A surface that mixes charged and nonpolar groups poses a problem for any binder: polar groups shed water when they are covered and need new partners, while nonpolar groups need a close fit. The site considered here sets a helix rich in aspartate beside a strand and loops that carry arginine, lysine and hydrophobic side chains. It belongs to a bacterial type II toxin-antitoxin mRNA interferase toxin of the RelE/StbE family, and the binder is a nanobody of 125 residues. All structures and binding effects described here are computed, not measured.

Target sequence: MKLKINPQVYDDLVDIKASIAEDSPEQAVKVVAKILSDMERLVDFPESGNKLSNKIRFEVKYRYIITYSYASVYYVEDDSVIVTTVLHLARDFSAIKFED

Starting nanobody: QVQLVESGGGLVQAGGSLRLSCAASGRTSSIVRMGWFRQAPGKEREFVAAIRWISGSTYYADSVKGRFTISRDNAKNTVYLQMNSLKPEDTAVYYCAASNLIGGFRTSEEEYAYWGQGTQVTVSS

Computed backbone of the complex, before any changes:
Amino acid sequence: MKLKINPQVYDDLVDIKASIAEDSPEQAVKVVAKILSDMERLVDFPESGNKLSNKIRFEVKYRYIITYSYASVYYVEDDSVIVTTVLHLARDFSAIKFED
Amino acid sequence: QVQLVESGGGLVQAGGSLRLSCAASGRTSSIVRMGWFRQAPGKEREFVAAIRWISGSTYYADSVKGRFTISRDNAKNTVYLQMNSLKPEDTAVYYCAASNLIGGFRTSEEEYAYWGQGTQVTVSS
Repeated sequence: MKLKINPQVYDDLVDIKASIAEDSPEQAVKVVAKILSDMERLVDFPESGNKLSNKIRFEVKYRYIITYSYASVYYVEDDSVIVTTVLHLARDFSAIKFED
Repeated sequence: QVQLVESGGGLVQAGGSLRLSCAASGRTSSIVRMGWFRQAPGKEREFVAAIRWISGSTYYADSVKGRFTISRDNAKNTVYLQMNSLKPEDTAVYYCAASNLIGGFRTSEEEYAYWGQGTQVTVSS
């Protein structure tokens, strides 16, 4: 099982780090490191994330894992775990149009 | 709390170039992404291009890839759209937009909270 991270995820992490760093640069580093560490565990446990379809009524392939106040959204395809974006949990997931 | 002002629109012949600017003011620290949309008469508004404010990463609609370039100047809180090899089908009102939402997708209007008034681009054949 291979981990594939969509390039936009790194931009999401940069934005998350900047947002937290306004209050605590130390916490910003800690949160981003934990998000990445949690993504790595998906290789060993690809089915461990919650189904996103339980939160919204379209695309059934997506799952997510929670790290602090953030959700890392992913799906499994063939022998790969593909991480697509990282969202804040307070967002209205039903308003998001998911794309490949 | 964020104001966006577009400039640089006008009339140009096919094959020509224009450069649009969008200056952001107000509470700009919350902006994570800026982009351009366009709306031709009688058509739905469509995504053109976006740029991540901090990283500078860019994304383009297929119809403009290779012809348009989005860029930003963080010191001026300004985003630019360089439009080259213009075609009559590029004729539209161009809107600058800004998002304060982390994550998600860059092409949906719902991801952008702030909008400019628009600037007309007319490409004659």

Numbering is sequential along each chain and follows no antibody scheme. Each round makes one substitution in the working design, the best nanobody so far, and is compared with that design.

Round 1 changes Phe105 to Leu in CDR3, which probably leaves the nanobody binding about as tightly. Phe105 rests against target Lys97, Phe98 and Glu99. Leucine keeps these neighbours, reaches target Asp100 and forms a backbone hydrogen bond with Lys97, while nanobody Arg106 gains a salt bridge to Asp100. The additions bring no net benefit, and phenylalanine stays.

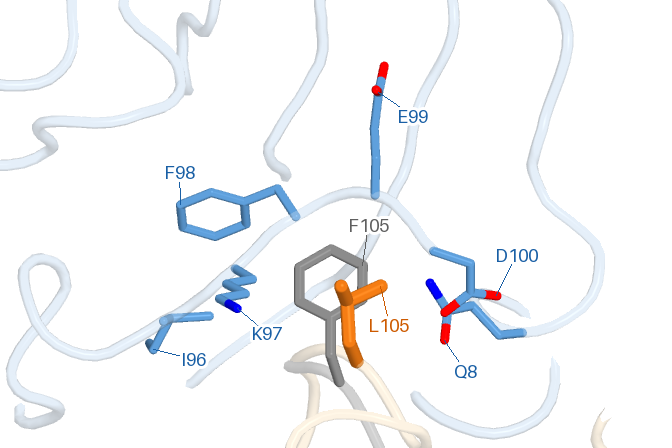
Phe105 to Leu near target Lys97, Phe98, Glu99 and Asp100, with the old side chain in gray, the new one in orange and target residues in blue. Each close-up shows one of several predicted models, with close polar atoms joined by dashes; the description keeps to bonds found in a majority of the models.

In round 2, the Gly104 to Glu variant is predicted to be a much weaker binder than the working design. This CDR3 glycine hydrogen-bonds through its backbone to Thr85 on the target strand. With glutamate, no reliable bound arrangement emerges. So close an approach plausibly leaves little room for a side chain, particularly a charged one. The substitution is dropped.

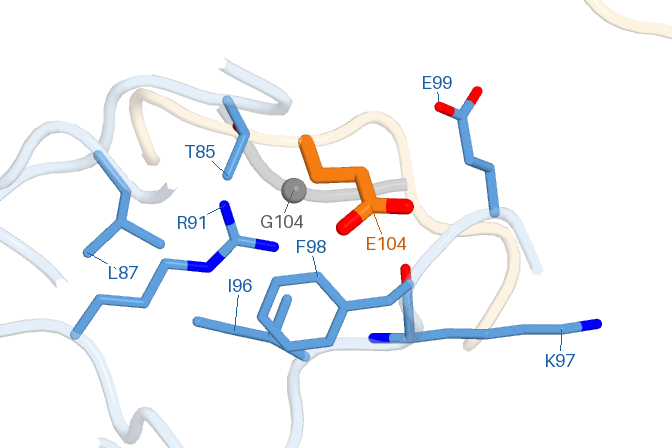
Gly104 to Glu, shown with target Thr85, Leu87, Arg91 and Ile96.

Round 3 tests Gly104 to Leu, and the computed effect on binding is unfavorable. Leucine lies against target Thr85, but the backbone hydrogen bond is gone and nanobody Phe105 loses touch with target Glu99. An uncharged side chain costs less than glutamate, yet both results suggest that added bulk obstructs the backbone. Glycine is retained.

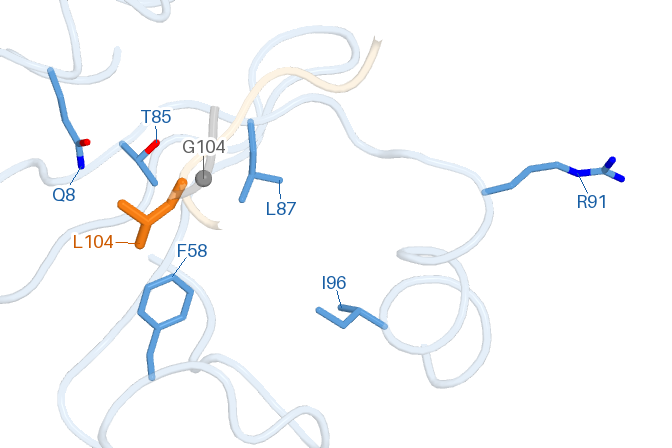
Gly104 to Leu, shown with target Gln8, Thr85, Leu87 and Arg91.

Round 4 changes Ile102 to Met in CDR3, and the variant is expected to bind worse than the working design. Isoleucine sits against Asp15 and Ile16 of the target helix, its backbone hydrogen-bonded to target Arg91. Methionine keeps that bond and Ile16 but exchanges Asp15 for target Ser19, and nanobody Val32 also parts from Asp15. The longer, flexible chain seems to fit less snugly and is not kept.

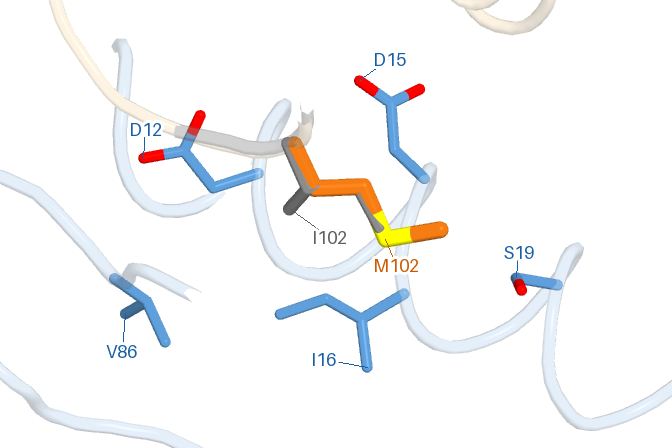
Ile102 to Met beside target Asp12, Asp15, Ile16 and Ser19.

In round 5, Val32 to Asp in CDR1 sends predicted affinity sharply down. Valine lies against target Asp15, whereas the variant cannot be placed on the target with confidence. Repulsion between neighbouring carboxylates is a likely cause, and valine remains.

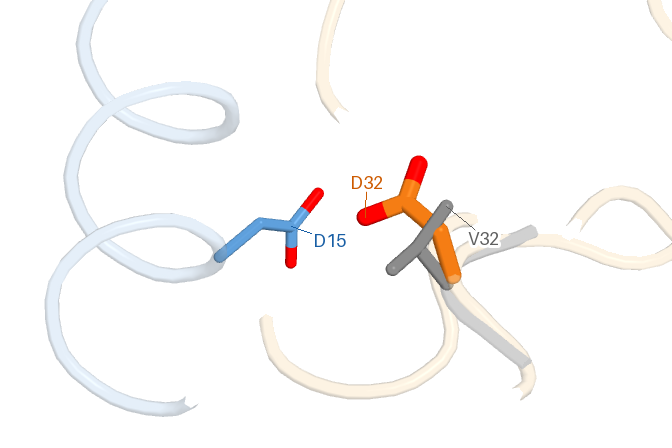
Val32 to Asp near target Asp15, with the variant laid onto the earlier design's pose.

Following Gly103 to Tyr in round 6, the nanobody is expected to bind far less tightly. The backbone of this CDR3 glycine hydrogen-bonds to target Arg91, and with tyrosine the modelled complex becomes uncertain. The ring may be too large for the space, or the loop may need a bend that glycine adopts most easily. Glycine stays.

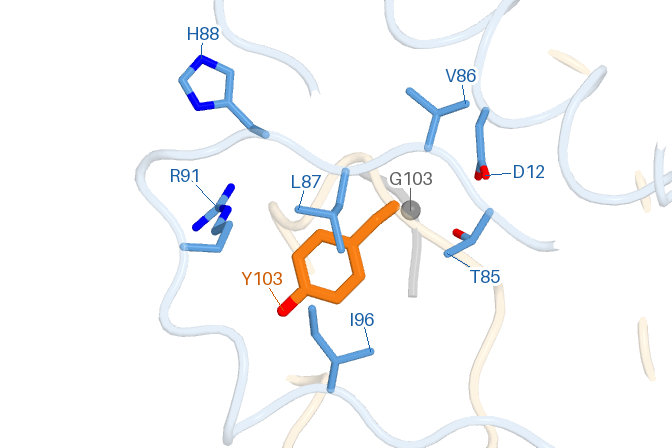
Gly103 to Tyr among target Asp12, Thr85, Val86, Leu87 and Arg91.

Round 7 changes Ser29 to Thr in CDR1, which probably leaves binding about as tight as before. Either residue only grazes target Glu22, so the extra methyl group apparently has little to act on. The working design is unchanged.

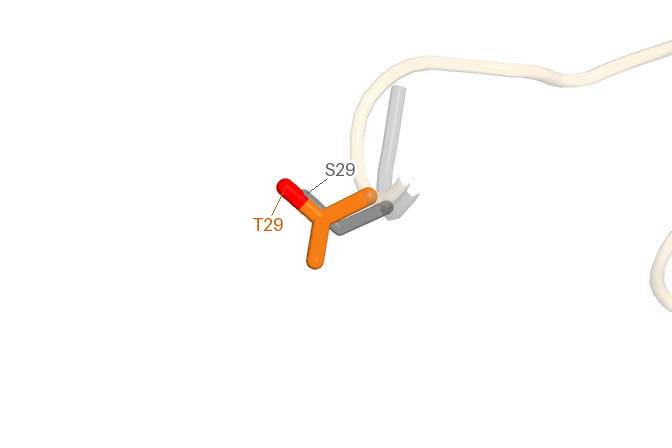
Ser29 to Thr, with no target residue close enough to be drawn.

In round 8, the Phe105 to Arg variant is modelled as roughly equivalent to the working design in binding. Arginine lies along target Lys97 and forms a backbone hydrogen bond with it but gives up target Phe98 and Glu99, while nanobody Ile102 gains contact with target Asp12. Since aromatic, aliphatic and charged residues fare alike, this position appears tolerant. Phenylalanine is again retained.

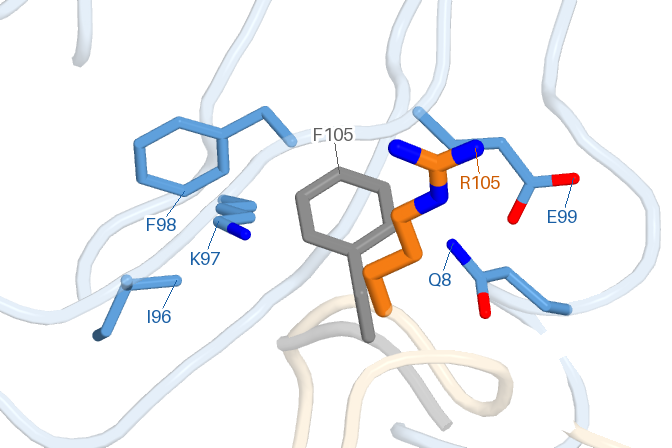
Phe105 to Arg beside target Ile96, Lys97, Phe98 and Glu99.

Round 9 tests Ser108 to Gln in CDR3, with a predicted effect that is favorable for binding. Serine has no persistent contact with the target, but the longer glutamine reaches target Lys97. Nanobody Glu110 also gains a salt bridge to that lysine, although Phe105 loses target Glu99. Engaging both the hydrocarbon stem and the charged tip of the lysine may explain the gain. Gln108 enters the working design.

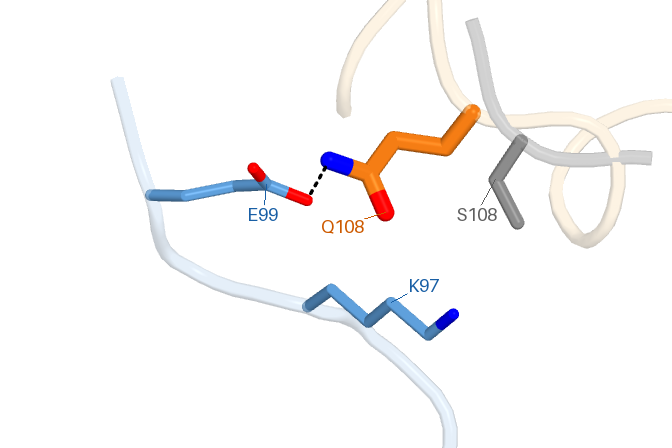
Ser108 to Gln near target Lys97 and Glu99.

Round 10 changes Glu111 to Leu in CDR3, and against the updated working design the variant is predicted to bind worse. Glutamate forms a salt bridge with target Arg91, whereas leucine finds no lasting partner. The lost charge pair is the simplest explanation, and glutamate is kept.

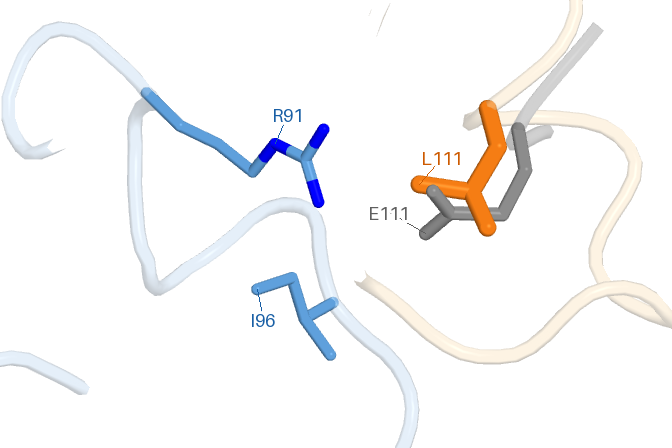
Glu111 to Leu near target Arg91 and Ile96.

In round 11, Ser55 to Val in CDR2 lowers the computed affinity. Serine hydrogen-bonds to Asp11 on the target helix. Valine still touches Asp11 but has no hydroxyl, so it probably shields the carboxylate from water without offering it a partner. Serine stays.

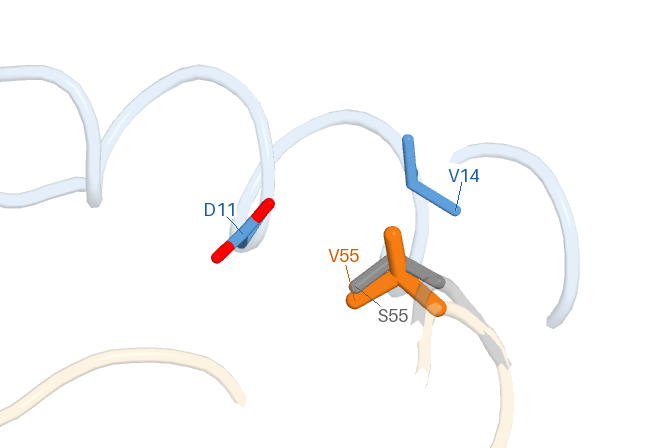
Ser55 to Val beside target Asp11 and Val14.

Following Ser57 to Val in round 12, also in CDR2, the nanobody is expected to bind less tightly. Again a hydrogen bond to target Asp11 gives way to simple packing. Nanobody Arg52 gains a hydrogen bond to the Asp11 backbone, but Ser55 loses its bond to Asp11, and nanobody Val32 and Ile54 lose target Asp15 and Val14, respectively. The hydroxyl of Ser57 thus seems to help seat its neighbours, and it is retained.

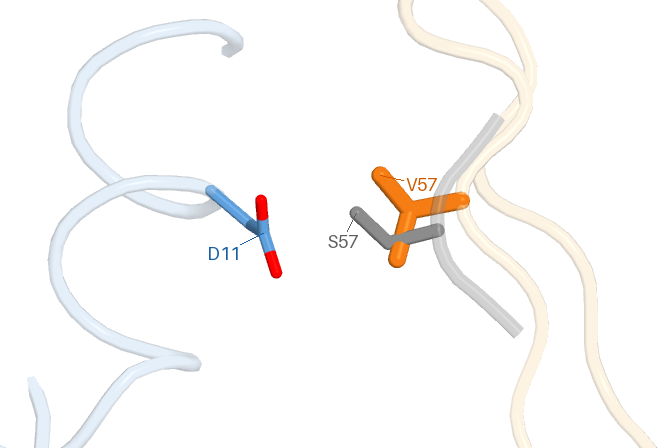
Ser57 to Val beside target Asp11.

Round 13 changes Ile102 to Val, which probably leaves the nanobody binding less tightly. Valine keeps the packing against target Asp15 and Ile16 and the backbone bond to target Arg91, so the contacts do not explain the decline. Being one carbon smaller, it may fill the space less completely. Isoleucine remains.

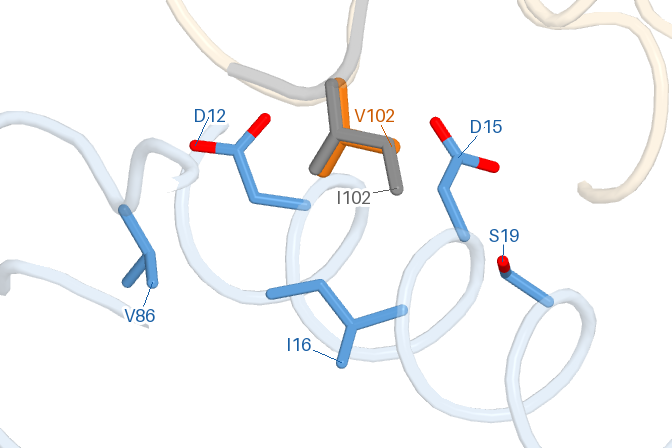
Ile102 to Val beside target Asp12, Asp15 and Ile16.

In round 14, the Arg52 to Tyr variant is predicted to be a stronger binder than the working design. This CDR2 arginine lies against target Asp11 and forms salt bridges with target Asp12 and Asp15. Tyrosine gives up the bridges, keeps Asp11, and both packs against and hydrogen-bonds to target Gln8. Nanobody Ile102 also gains target Asp12. A rigid ring with a polar tip may suit the helix better than a flexible charge that is costly to strip of water. Tyr52 is carried forward.

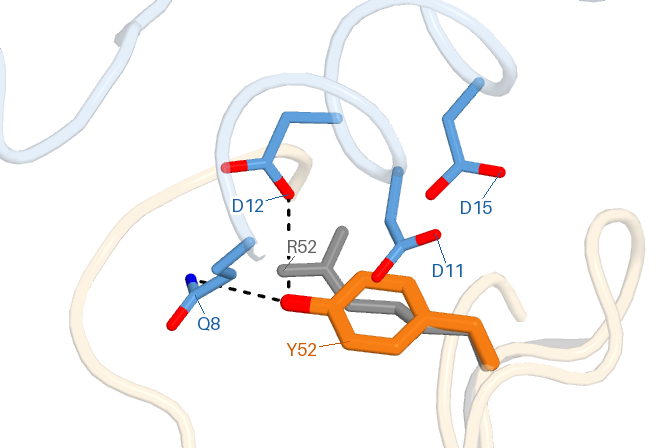
Arg52 to Tyr facing target Gln8, Asp11, Asp12 and Asp15.

Round 15 tests Ile102 to Phe, and the modelled effect on binding is strongly unfavorable. Phenylalanine keeps target Asp15, Ile16 and the backbone bond to Arg91, but loses target Asp12 and extends to Ser19. With methionine, valine and phenylalanine all falling short, the position seems to require the size and shape of isoleucine, which stays.

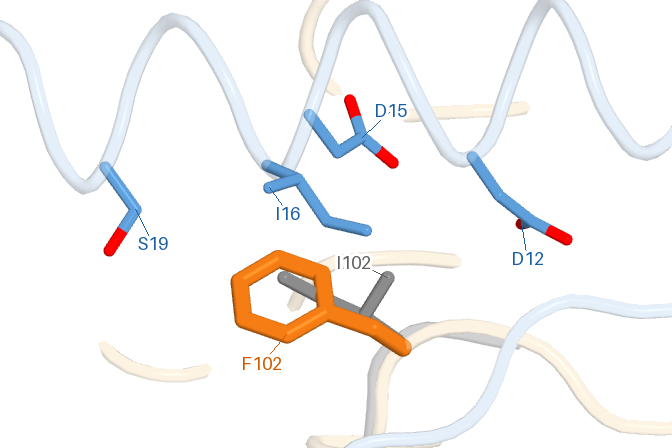
Ile102 to Phe beside target Asp12, Asp15, Ile16 and Ser19.

Round 16 changes Arg106 to Leu in CDR3, and the variant is expected to bind better than the working design. Arginine hydrogen-bonds to target Gln8. Leucine packs against Gln8 and bonds to it through the backbone, while nanobody Tyr52 gains contact with target Asp12. A compact nonpolar side chain may let the loop settle closer without sacrificing a hydrogen bond. Leu106 is adopted.

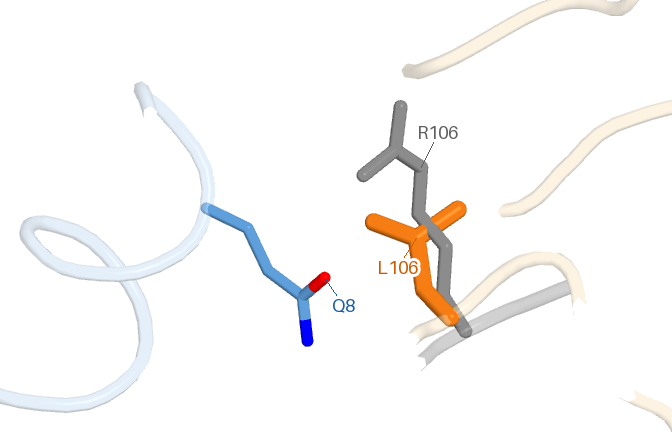
Arg106 to Leu beside target Gln8.

In round 17, Glu111 to Ala brings predicted affinity down. The salt bridge to target Arg91 dwindles to a glancing contact, and nanobody Arg33 now lies near that like-charged residue. The backbone bond to Arg91 passes from nanobody Ile102 to Leu101, and Phe105 picks up target Tyr62, but Tyr52 and Ile102 both lose target Asp12. As with leucine, removing the acid appears to leave Arg91 without its counter-charge. Glutamate is retained.

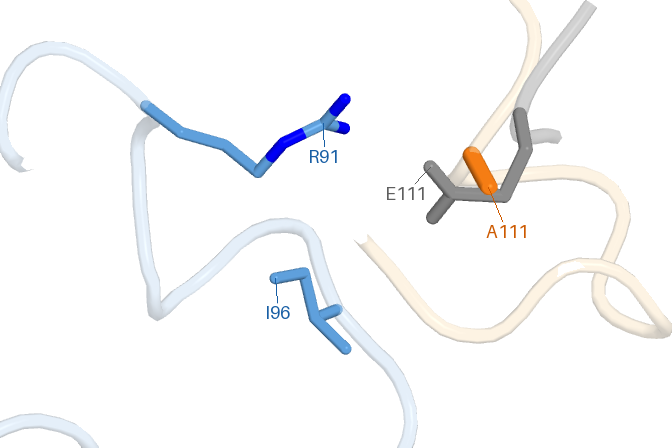
Glu111 to Ala near target Arg91 and Ile96.

The best design overall combines Ser108 to Gln, Arg52 to Tyr and Arg106 to Leu. It is predicted to bind far better than the starting nanobody, and its interface is modelled with confidence.

Final nanobody: QVQLVESGGGLVQAGGSLRLSCAASGRTSSIVRMGWFRQAPGKEREFVAAIYWISGSTYYADSVKGRFTISRDNAKNTVYLQMNSLKPEDTAVYYCAASNLIGGFLTQEEEYAYWGQGTQVTVSS

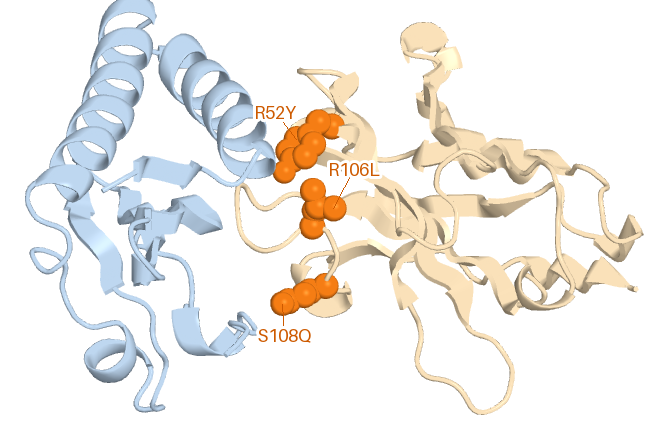
The final complex, with the target in pale blue, the nanobody in pale orange and the side chains that differ from the start as orange spheres.

Along the target helix, the predictions favor uncharged hydrogen-bonding groups and closely fitted packing. In the final model, nanobody Ser55, Ser57 and Tyr59 hydrogen-bond to target Asp11, and Tyr52 bonds to target Gln8 and Asp12. Nanobody Leu106 covers Gln8, Ile54 meets target Val14, Val32 meets Asp15, and Ile102 fits against Asp12, Asp15 and Ile16. Opposite charge is not automatically the best choice on this acidic face, since tyrosine at nanobody position 52 is predicted to outperform arginine.

At the target strand and loops, the predictions favor glycine at nanobody positions 103 and 104, whose backbones bond to target Arg91 and Thr85. They also favor an acid at 111 to pair with Arg91, and glutamine at 108, with Glu110 nearby, to engage target Lys97. Nanobody positions 29 and 105 tolerate the alternatives tested. The changes to avoid are bulky side chains in place of either glycine, an acid at 32 facing target Asp15, nonpolar replacements for Ser55, Ser57 or Glu111, and a smaller, longer or aromatic substitute for Ile102.